# Nanobody substitutions against streptococcal RimM

The target was the 16S rRNA processing protein RimM from Streptococcus, possibly a single domain of it.

Target sequence: MSYGDIKKELKQLCENGWDASFSYAGQNCAIFPNTSTDFLVSIGDNDYHARSYDELINLDISGKTLVEVISKSTDIQYY

Starting nanobody, numbered sequentially like the target: DVQLVESGGGLVQPGGSLRLSCAASGRTFIKLAFGWFRQAPGKEREFVVAIRGSRITNDAVSLEGRFTISRDNAKNTVYLQINSLRPEDTAVYYCASGWRPVSGPLSGSETYDYWGQGTLVTVSS

Modelled complex:
């Protein structure tokens, strides 16, 4: 998937409140919308919080953005 | 580990309503999906209703609309609203929980890793 495709799906996630799951570096990962302004990202054992779409796509995950992490992931699904 | 404690069961008359509660602890509540199951005397445990996330889904309301699940993330509590109670609703009701983004059916008991001890609902005949 391109970075543009990933950003488009993440924007839809923020607007629609979809959960996401994916695998990254052998770790179970997910995005959990709590409210329209509160998103929890779980990368294996580490949690990250974002309050908007812009924060979500620019999260710092050990030196990578969430978009970059998803670009290197497998089995991404939305619910 | 997740600990689940049901409450709110009791004796009710036909046509009445009851709200069951399920208090959850032990892990981050927002990461969990929840289901309600029930077991009537002499019957196998059966699926009632489930909720994955914050969205209302087909799993959040039973086919007849009498059973509705909801969650309060601020209170780490899940509810089962039971309306228009009938004698056949007499059962022990169980709260169950598992990892929220699951691809399998929420109606399957194997989807859930954690179970409460149950709360008895008795509808008088």
């Amino acid at each position: 998937m391109s970075y543009g495709d990933i950003k488009k799906e993440l924007k839809q996630l923020c607007e629609n409140g979809w959960d996401a799951s994916f695998s990254y570096a052998g770790q179970n990962c997910a995005i959990f919308p709590n409210t329209s302004t509160d998103f929890l990202v779980s990368i294996g054992d580490n949690d990250y919080h974002a309050r908007s779409y812009d924060e979500l796509i620019n999260l710092d995950i050990s030196g990578k953005t969430l978009v970059e992490v998803i670009s290197k992931s497998t089995d991404i699904q939305y619910y | 580990d997740v600990q689940l404690v049901e409450s709110g069961g009791g004796l009710v008359q036909p046509g009445g309503s009851l709200r069951l509660s399920c208090a959850a602890s032990g892990r981050t509540f927002i990461k969990l999906a929840f289901g309600w199951f029930r077991q009537a005397p002499g019957k196998e445990r059966e699926f009632v209703v489930a909720i994955r996330g914050s969205r209302i889904t087909n799993d959040a309301v039973s086919l007849e609309g009498r059973f509705t699940i909801s969650r309060d993330n601020a209170k780490n509590t899940v509810y089962l609203q039971i309306n228009s109670l009938r004698p056949e609703d007499t059962a022990v009701y169980y709260c169950a929980s598992g990892w929220r983004p699951v691809s399998g059916p929420l109606s399957g008991s194997e989807t859930y890793d954690y179970w409460g001890q149950g709360t008895l609902v008795t509808v008088s005949s």

All structures and outcomes here were computed, and none was measured in an experiment.

## p.Thr28Val and p.Lys31Gly

In the binder's CDR1, Thr28 had no steady target contact, while Lys31 lay against the target's Phe32 and Leu40 and formed a salt bridge with Asp47. This variant was predicted to impair binding severely, and no reliable complex emerged. Losing lysine's charge and long hydrocarbon stem was the likelier cause.

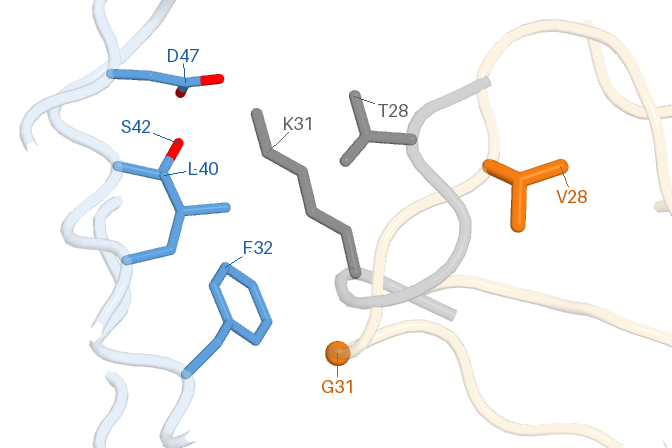
Lys31Gly and Thr28Val on the parent's pose near target Phe32, Leu40 and Asp47, with old side chains gray, new ones orange and target residues blue. Each close-up shows one of several predicted models, with close polar atoms joined by dashes; some don't hold up in repeat predictions, and the text doesn't count them.

## p.Lys31Arg and p.Ser103Pro

Lys31 was replaced again, along with CDR3's Ser103, which grazed target Tyr79. The modelled interaction got stronger, and this variant became the parent sequence. Arg31 kept the Phe32 contact and Asp47 salt bridge, Pro103 still grazed Tyr79, and binder Arg100 gained a hydrogen bond to target Asn34. Proline may have stiffened the loop, although neither substitution was tested alone.

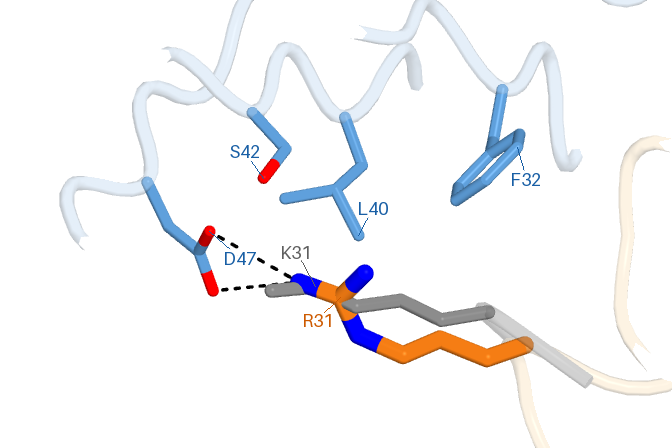
Lys31Arg beside target Phe32, Leu40, Ser42 and Asp47.

## p.Arg52Met and p.Arg100Asp

Both binder arginines formed salt bridges with target Asp19. Arg52, in CDR2, also packed against Tyr79 and hydrogen-bonded to its backbone. Arg100, in CDR3, rested on Phe32 and hydrogen-bonded to Asn34 and the Pro33 backbone. The variant was expected to be a much weaker binder and could not be placed confidently. Removing both positive charges and adding an acid near Asp19 probably turned attraction into repulsion.

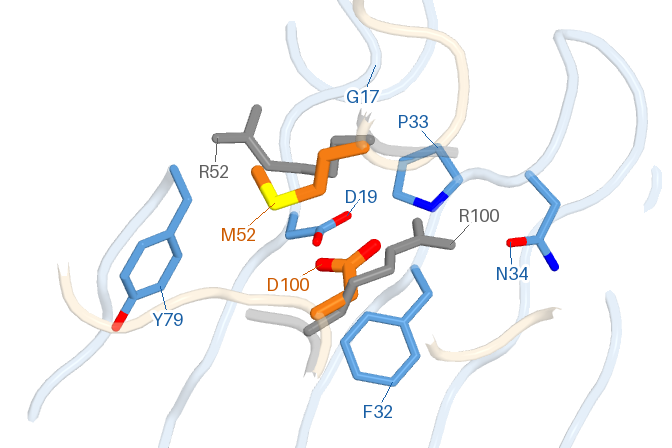
Arg100Asp and Arg52Met on the parent's pose near target Asp19, Phe32, Asn34 and Tyr79.

## p.Arg52Leu and p.Ser54Ala

Here Arg52 was replaced together with Ser54, which brushed target Pro33, Asn34 and Thr35. Predicted binding was essentially unchanged, and the parent sequence was kept. Leu52 packed against Asp19, while Ala54 lay against Pro33 and Thr35 and made a backbone-to-backbone hydrogen bond with Pro33. Arg52's salt bridge thus seemed dispensable, unless the new contacts compensated for it.

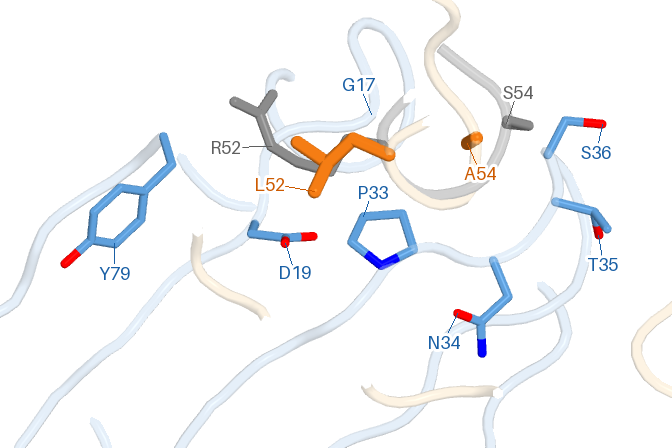
Ser54Ala and Arg52Leu near target Asp19, Pro33, Thr35 and Tyr79.

## p.Arg55Lys and p.Arg100Ser

CDR2's Arg55 lay against target Gly17, and Arg100 linked target Asp19 with the strand from Phe32 to Asn34. The variant was predicted to bind far more weakly, with no dependable placement. Serine, short and uncharged, probably could not span Arg100's partners, though Lys55 may also have contributed.

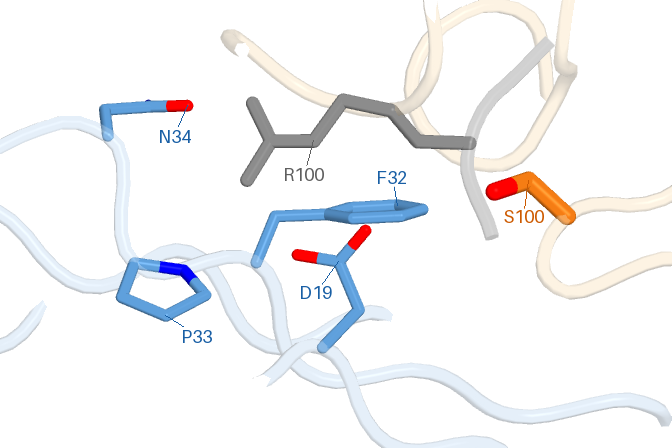
Arg100Ser beside target Asp19, Phe32, Pro33 and Asn34.

## p.Ile30Leu, p.Arg52Glu and p.Pro101Ser

CDR1's Ile30 lightly touched target Asn34 and Leu40, Arg52 paired with Asp19, and CDR3's Pro101 sat against Phe32 and Tyr79. The modelled interaction got much weaker, and its geometry was uncertain. Glu52 may have repelled Asp19, while serine lacked the rigid, nonpolar ring that suits aromatic neighbours.

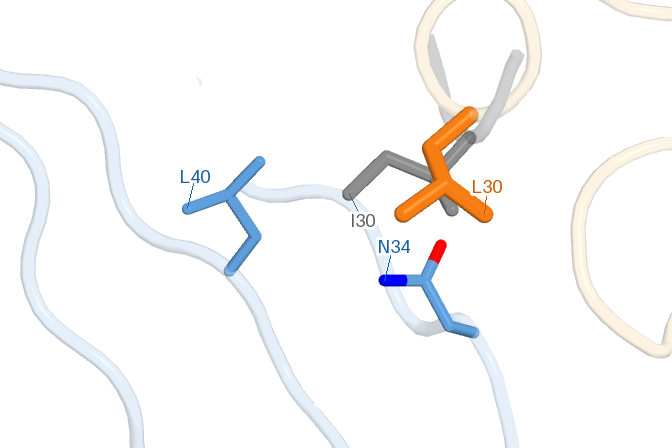
Ile30Leu on the parent's pose near target Asn34 and Leu40.

## p.Ile30Leu, p.Arg52Ser and p.Ser54Asp

Ile30 and Ser54 made only glancing contacts around target Asn34, whereas Arg52 engaged Asp19 and Tyr79. Together these substitutions were predicted to improve binding greatly, giving a new parent sequence. Leu30 packed against Asn34, Asp54 against Thr35, and the unchanged Pro101 against Asp19, which Ser52 only grazed. A smaller residue at 52 may have let the loops settle closer, but the credit could not be divided.

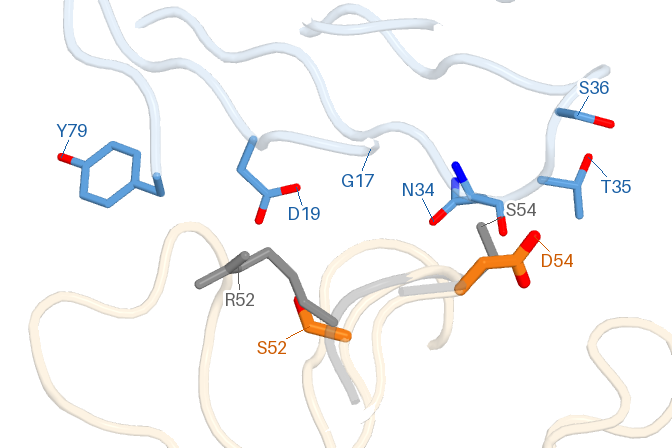
Ser54Asp and Arg52Ser near target Asp19, Asn34, Thr35 and Tyr79.

## p.Arg55Lys and p.Arg100Lys

Arg55 now touched target Gly17 and hydrogen-bonded to the Tyr79 backbone, while Arg100 retained its contacts with Asp19 and Phe32 through Asn34. The double lysine variant was expected to be a far weaker binder and yielded no trustworthy complex. Charge alone was apparently insufficient at one or both sites. Arginine's flat guanidinium group can donate hydrogen bonds across a wider span than lysine's amine.

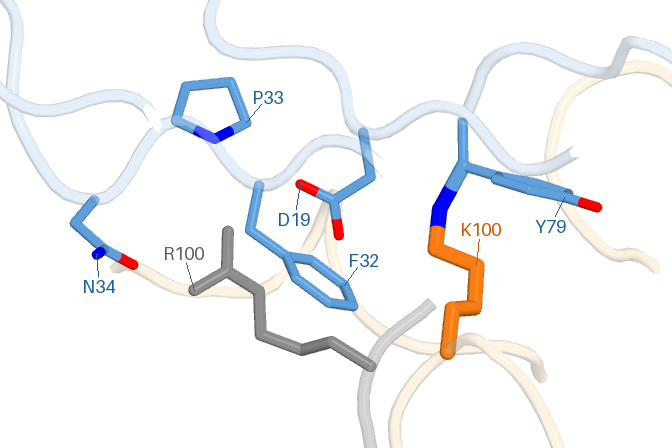
Arg100Lys near target Asp19, Phe32, Pro33 and Asn34.

## p.Leu30Met and p.Arg31Thr

Leu30 rested on target Asn34. Arg31 lay across Phe32 and Leu40, hydrogen-bonded to Ser42 and paired with Asp47. Changing both was predicted to impair binding heavily, leaving the binder's position unresolved. Threonine, like glycine earlier, probably lacked the reach and charge for Asp47, while methionine's share remained unknown.

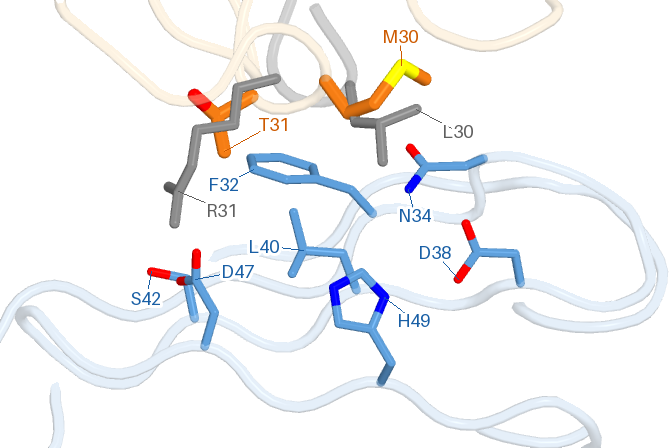
Arg31Thr and Leu30Met near target Phe32, Asn34, Leu40 and Asp47.

## p.Arg31Gln and p.Val102Phe

Arg31, the partner of target Asp47, was changed along with CDR3's Val102, which skimmed Tyr79. The modelled interaction got far weaker. Gln31 kept the Phe32 contact but lost Leu40, Ser42 and Asp47, and Phe102 only brushed Asp19 and Tyr79. This suggested that a neutral polar side chain could not replace the positive charge at 31.

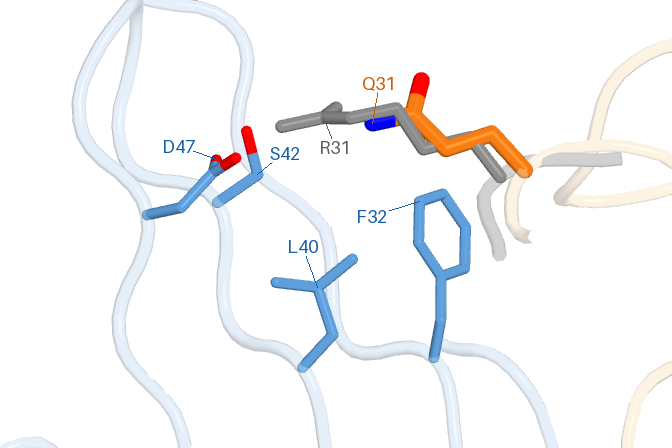
Arg31Gln beside target Phe32, Leu40, Ser42 and Asp47.

## p.Arg100Thr and p.Pro101Phe

Both CDR3 residues contacted target Asp19 and Phe32, with Arg100 also bonding to Pro33 and Asn34, and Pro101 reaching Tyr79. The variant was predicted to bind much more weakly, and no convincing arrangement was found. Threonine could not supply the salt bridge, and phenylalanine may have disturbed a loop shape that proline maintained.

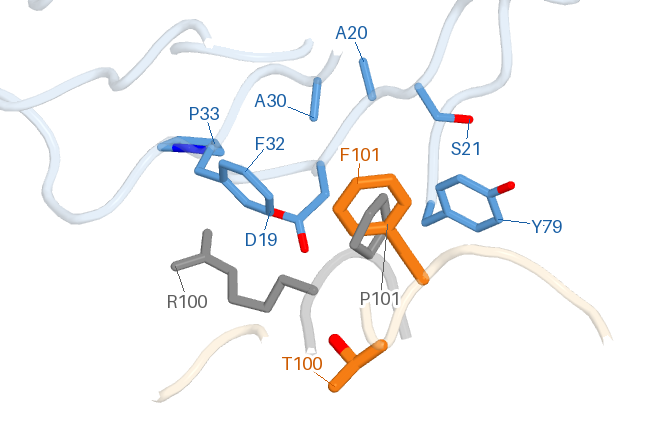
Pro101Phe and Arg100Thr near target Asp19, Phe32, Pro33 and Tyr79.

## p.Ser52Gly, p.Gly53Val and p.Pro101Ser

In CDR2, Ser52 grazed target Asp19, and Gly53 grazed Pro33 and Asn34. Pro101 nestled against Asp19, Phe32 and Tyr79. These substitutions were predicted to impair binding sharply, without a reliable bound structure. Proline's packing was again removed, and valine may have crowded the target strand or strained a turn that needed glycine.

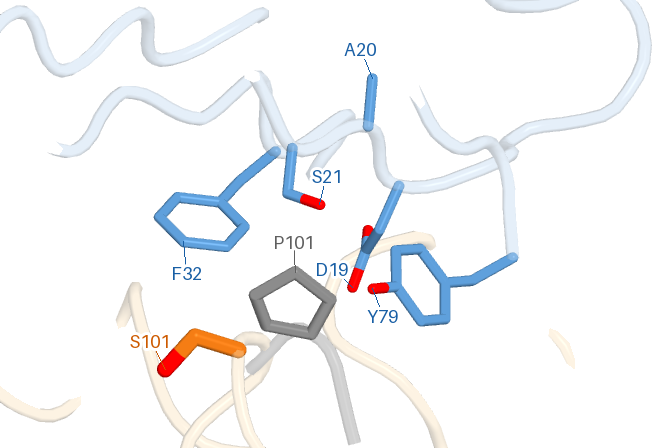
Pro101Ser on the parent's pose near target Asp19, Phe32 and Tyr79.

## p.Ser52Glu and p.Gly53Arg

This variant altered only Ser52 and Gly53, with their light contacts to target Asp19, Pro33 and Asn34. It was expected to be a much weaker binder and had no well-defined placement. An acid near Asp19, a bulky residue beside the strand, or both could explain this. Lightly contacting positions may still have little room for change.

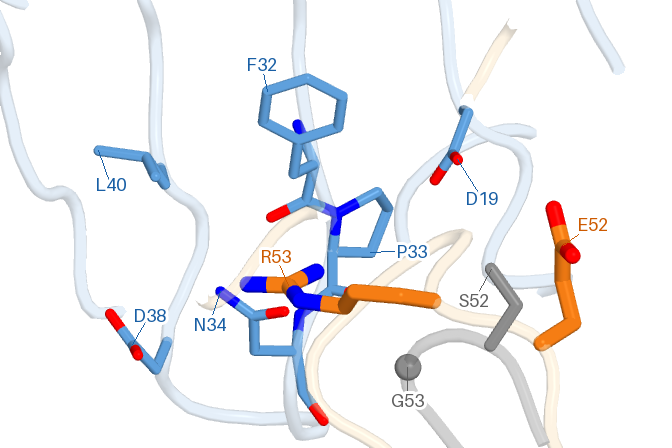
Gly53Arg and Ser52Glu on the parent's pose near target Asp19, Pro33 and Asn34.

## p.Arg31Lys and p.Gly98Leu

Arg31 engaged target Phe32, Leu40, Ser42 and Asp47, while CDR3's Gly98 had no steady target contact. The variant was predicted to bind more tightly and became the parent sequence. Lys31 kept all those partners except Ser42, and Leu98 made no lasting contact.

Elsewhere, binder Asp54 gained packing on Asn34, and Arg55 exchanged its Tyr79 hydrogen bond for bonds to the backbone of Cys14 and Glu15. Arg100 lost its packing against Asp19 but kept the salt bridge. The substituted residues' own contacts did not explain the gain, which may have come from a shift of the loops.

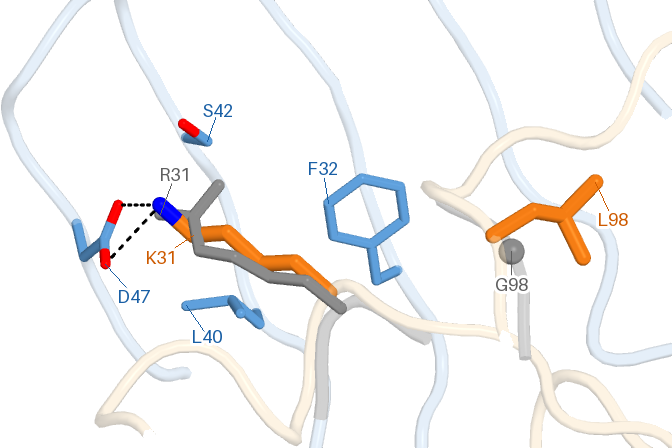
Arg31Lys and Gly98Leu, shown with target Phe32, Leu40, Ser42 and Asp47.

## p.Leu30Asp, p.Ser52Asp and p.Arg55Val

Leu30 lay against target Asn34 and Ser52 grazed Asp19. Arg55 touched Ser36 and hydrogen-bonded to the helical backbone at Cys14 and Glu15. The modelled interaction got much weaker. Asp30 made only faint contacts, Asp52 sat close to the like-charged Asp19, and Val55 had no steady partner. Binder Ile56 also lost its contact with Gly17. Repulsion, lost hydrogen bonds and looser packing probably combined.

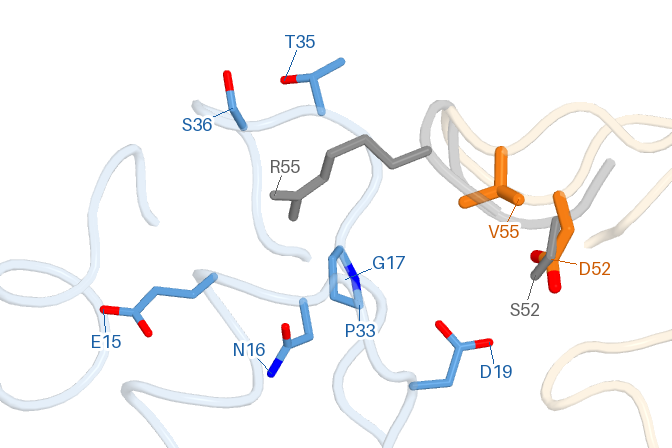
Arg55Val and Ser52Asp near target Glu15, Gly17, Asp19 and Ser36.

## p.Ser52Asp, p.Gly53Ser and p.Arg100Pro

Ser52 and Gly53 lightly touched the same target patch, Asp19, Pro33 and Asn34, that Arg100 bonded to while resting on Phe32. The variant was predicted to bind far more weakly and could not be positioned with confidence. Proline could replace none of Arg100's polar bonds, and Asp52 probably added repulsion.

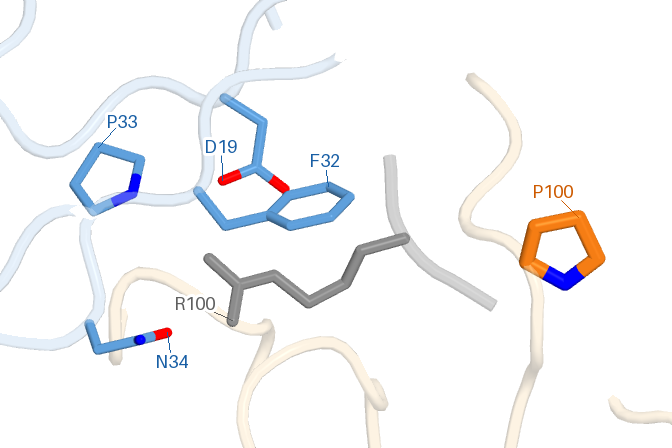
Arg100Pro on the parent's pose near target Asp19, Phe32, Pro33 and Asn34.

## The resulting design

The best design was the p.Arg31Lys and p.Gly98Leu variant, predicted to bind far more tightly than the start, with a confidently modelled interface. It carried p.Ile30Leu, p.Arg52Ser, p.Ser54Asp, p.Gly98Leu and p.Ser103Pro, and position 31 had returned to lysine.

Final sequence: DVQLVESGGGLVQPGGSLRLSCAASGRTFLKLAFGWFRQAPGKEREFVVAISGDRITNDAVSLEGRFTISRDNAKNTVYLQINSLRPEDTAVYYCASLWRPVPGPLSGSETYDYWGQGTLVTVSS

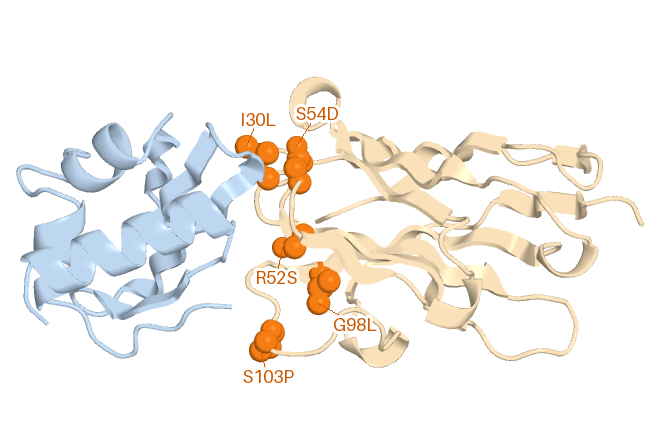
The whole final complex, with the target pale blue, the binder pale orange and side chains that differ from the start as orange spheres.

## What this target wants from a binder

The predictions favored long, positive side chains on either side of target Phe32. Lysine or arginine at binder position 31 reached Asp47, while arginine at 100 paired with Asp19 and hydrogen-bonded to Pro33 and Asn34. They also favored Pro101 against Phe32 and Tyr79, and Arg55 against the backbone of Cys14 and Glu15, with Ile56 on Gly17. Around target Asn34, the preferred combination was Leu30, a small neutral Ser52, Gly53 and Asp54.

The predictions disfavored acids at binder positions 52 and 100 near target Asp19, neutral residues at 31, and any side chain tried at 53. Every variant replacing Arg55, Arg100 or Pro101 also fared much worse, even with lysine standing in for arginine. Because substitutions always came in groups, these preferences remained inferences from recurring patterns.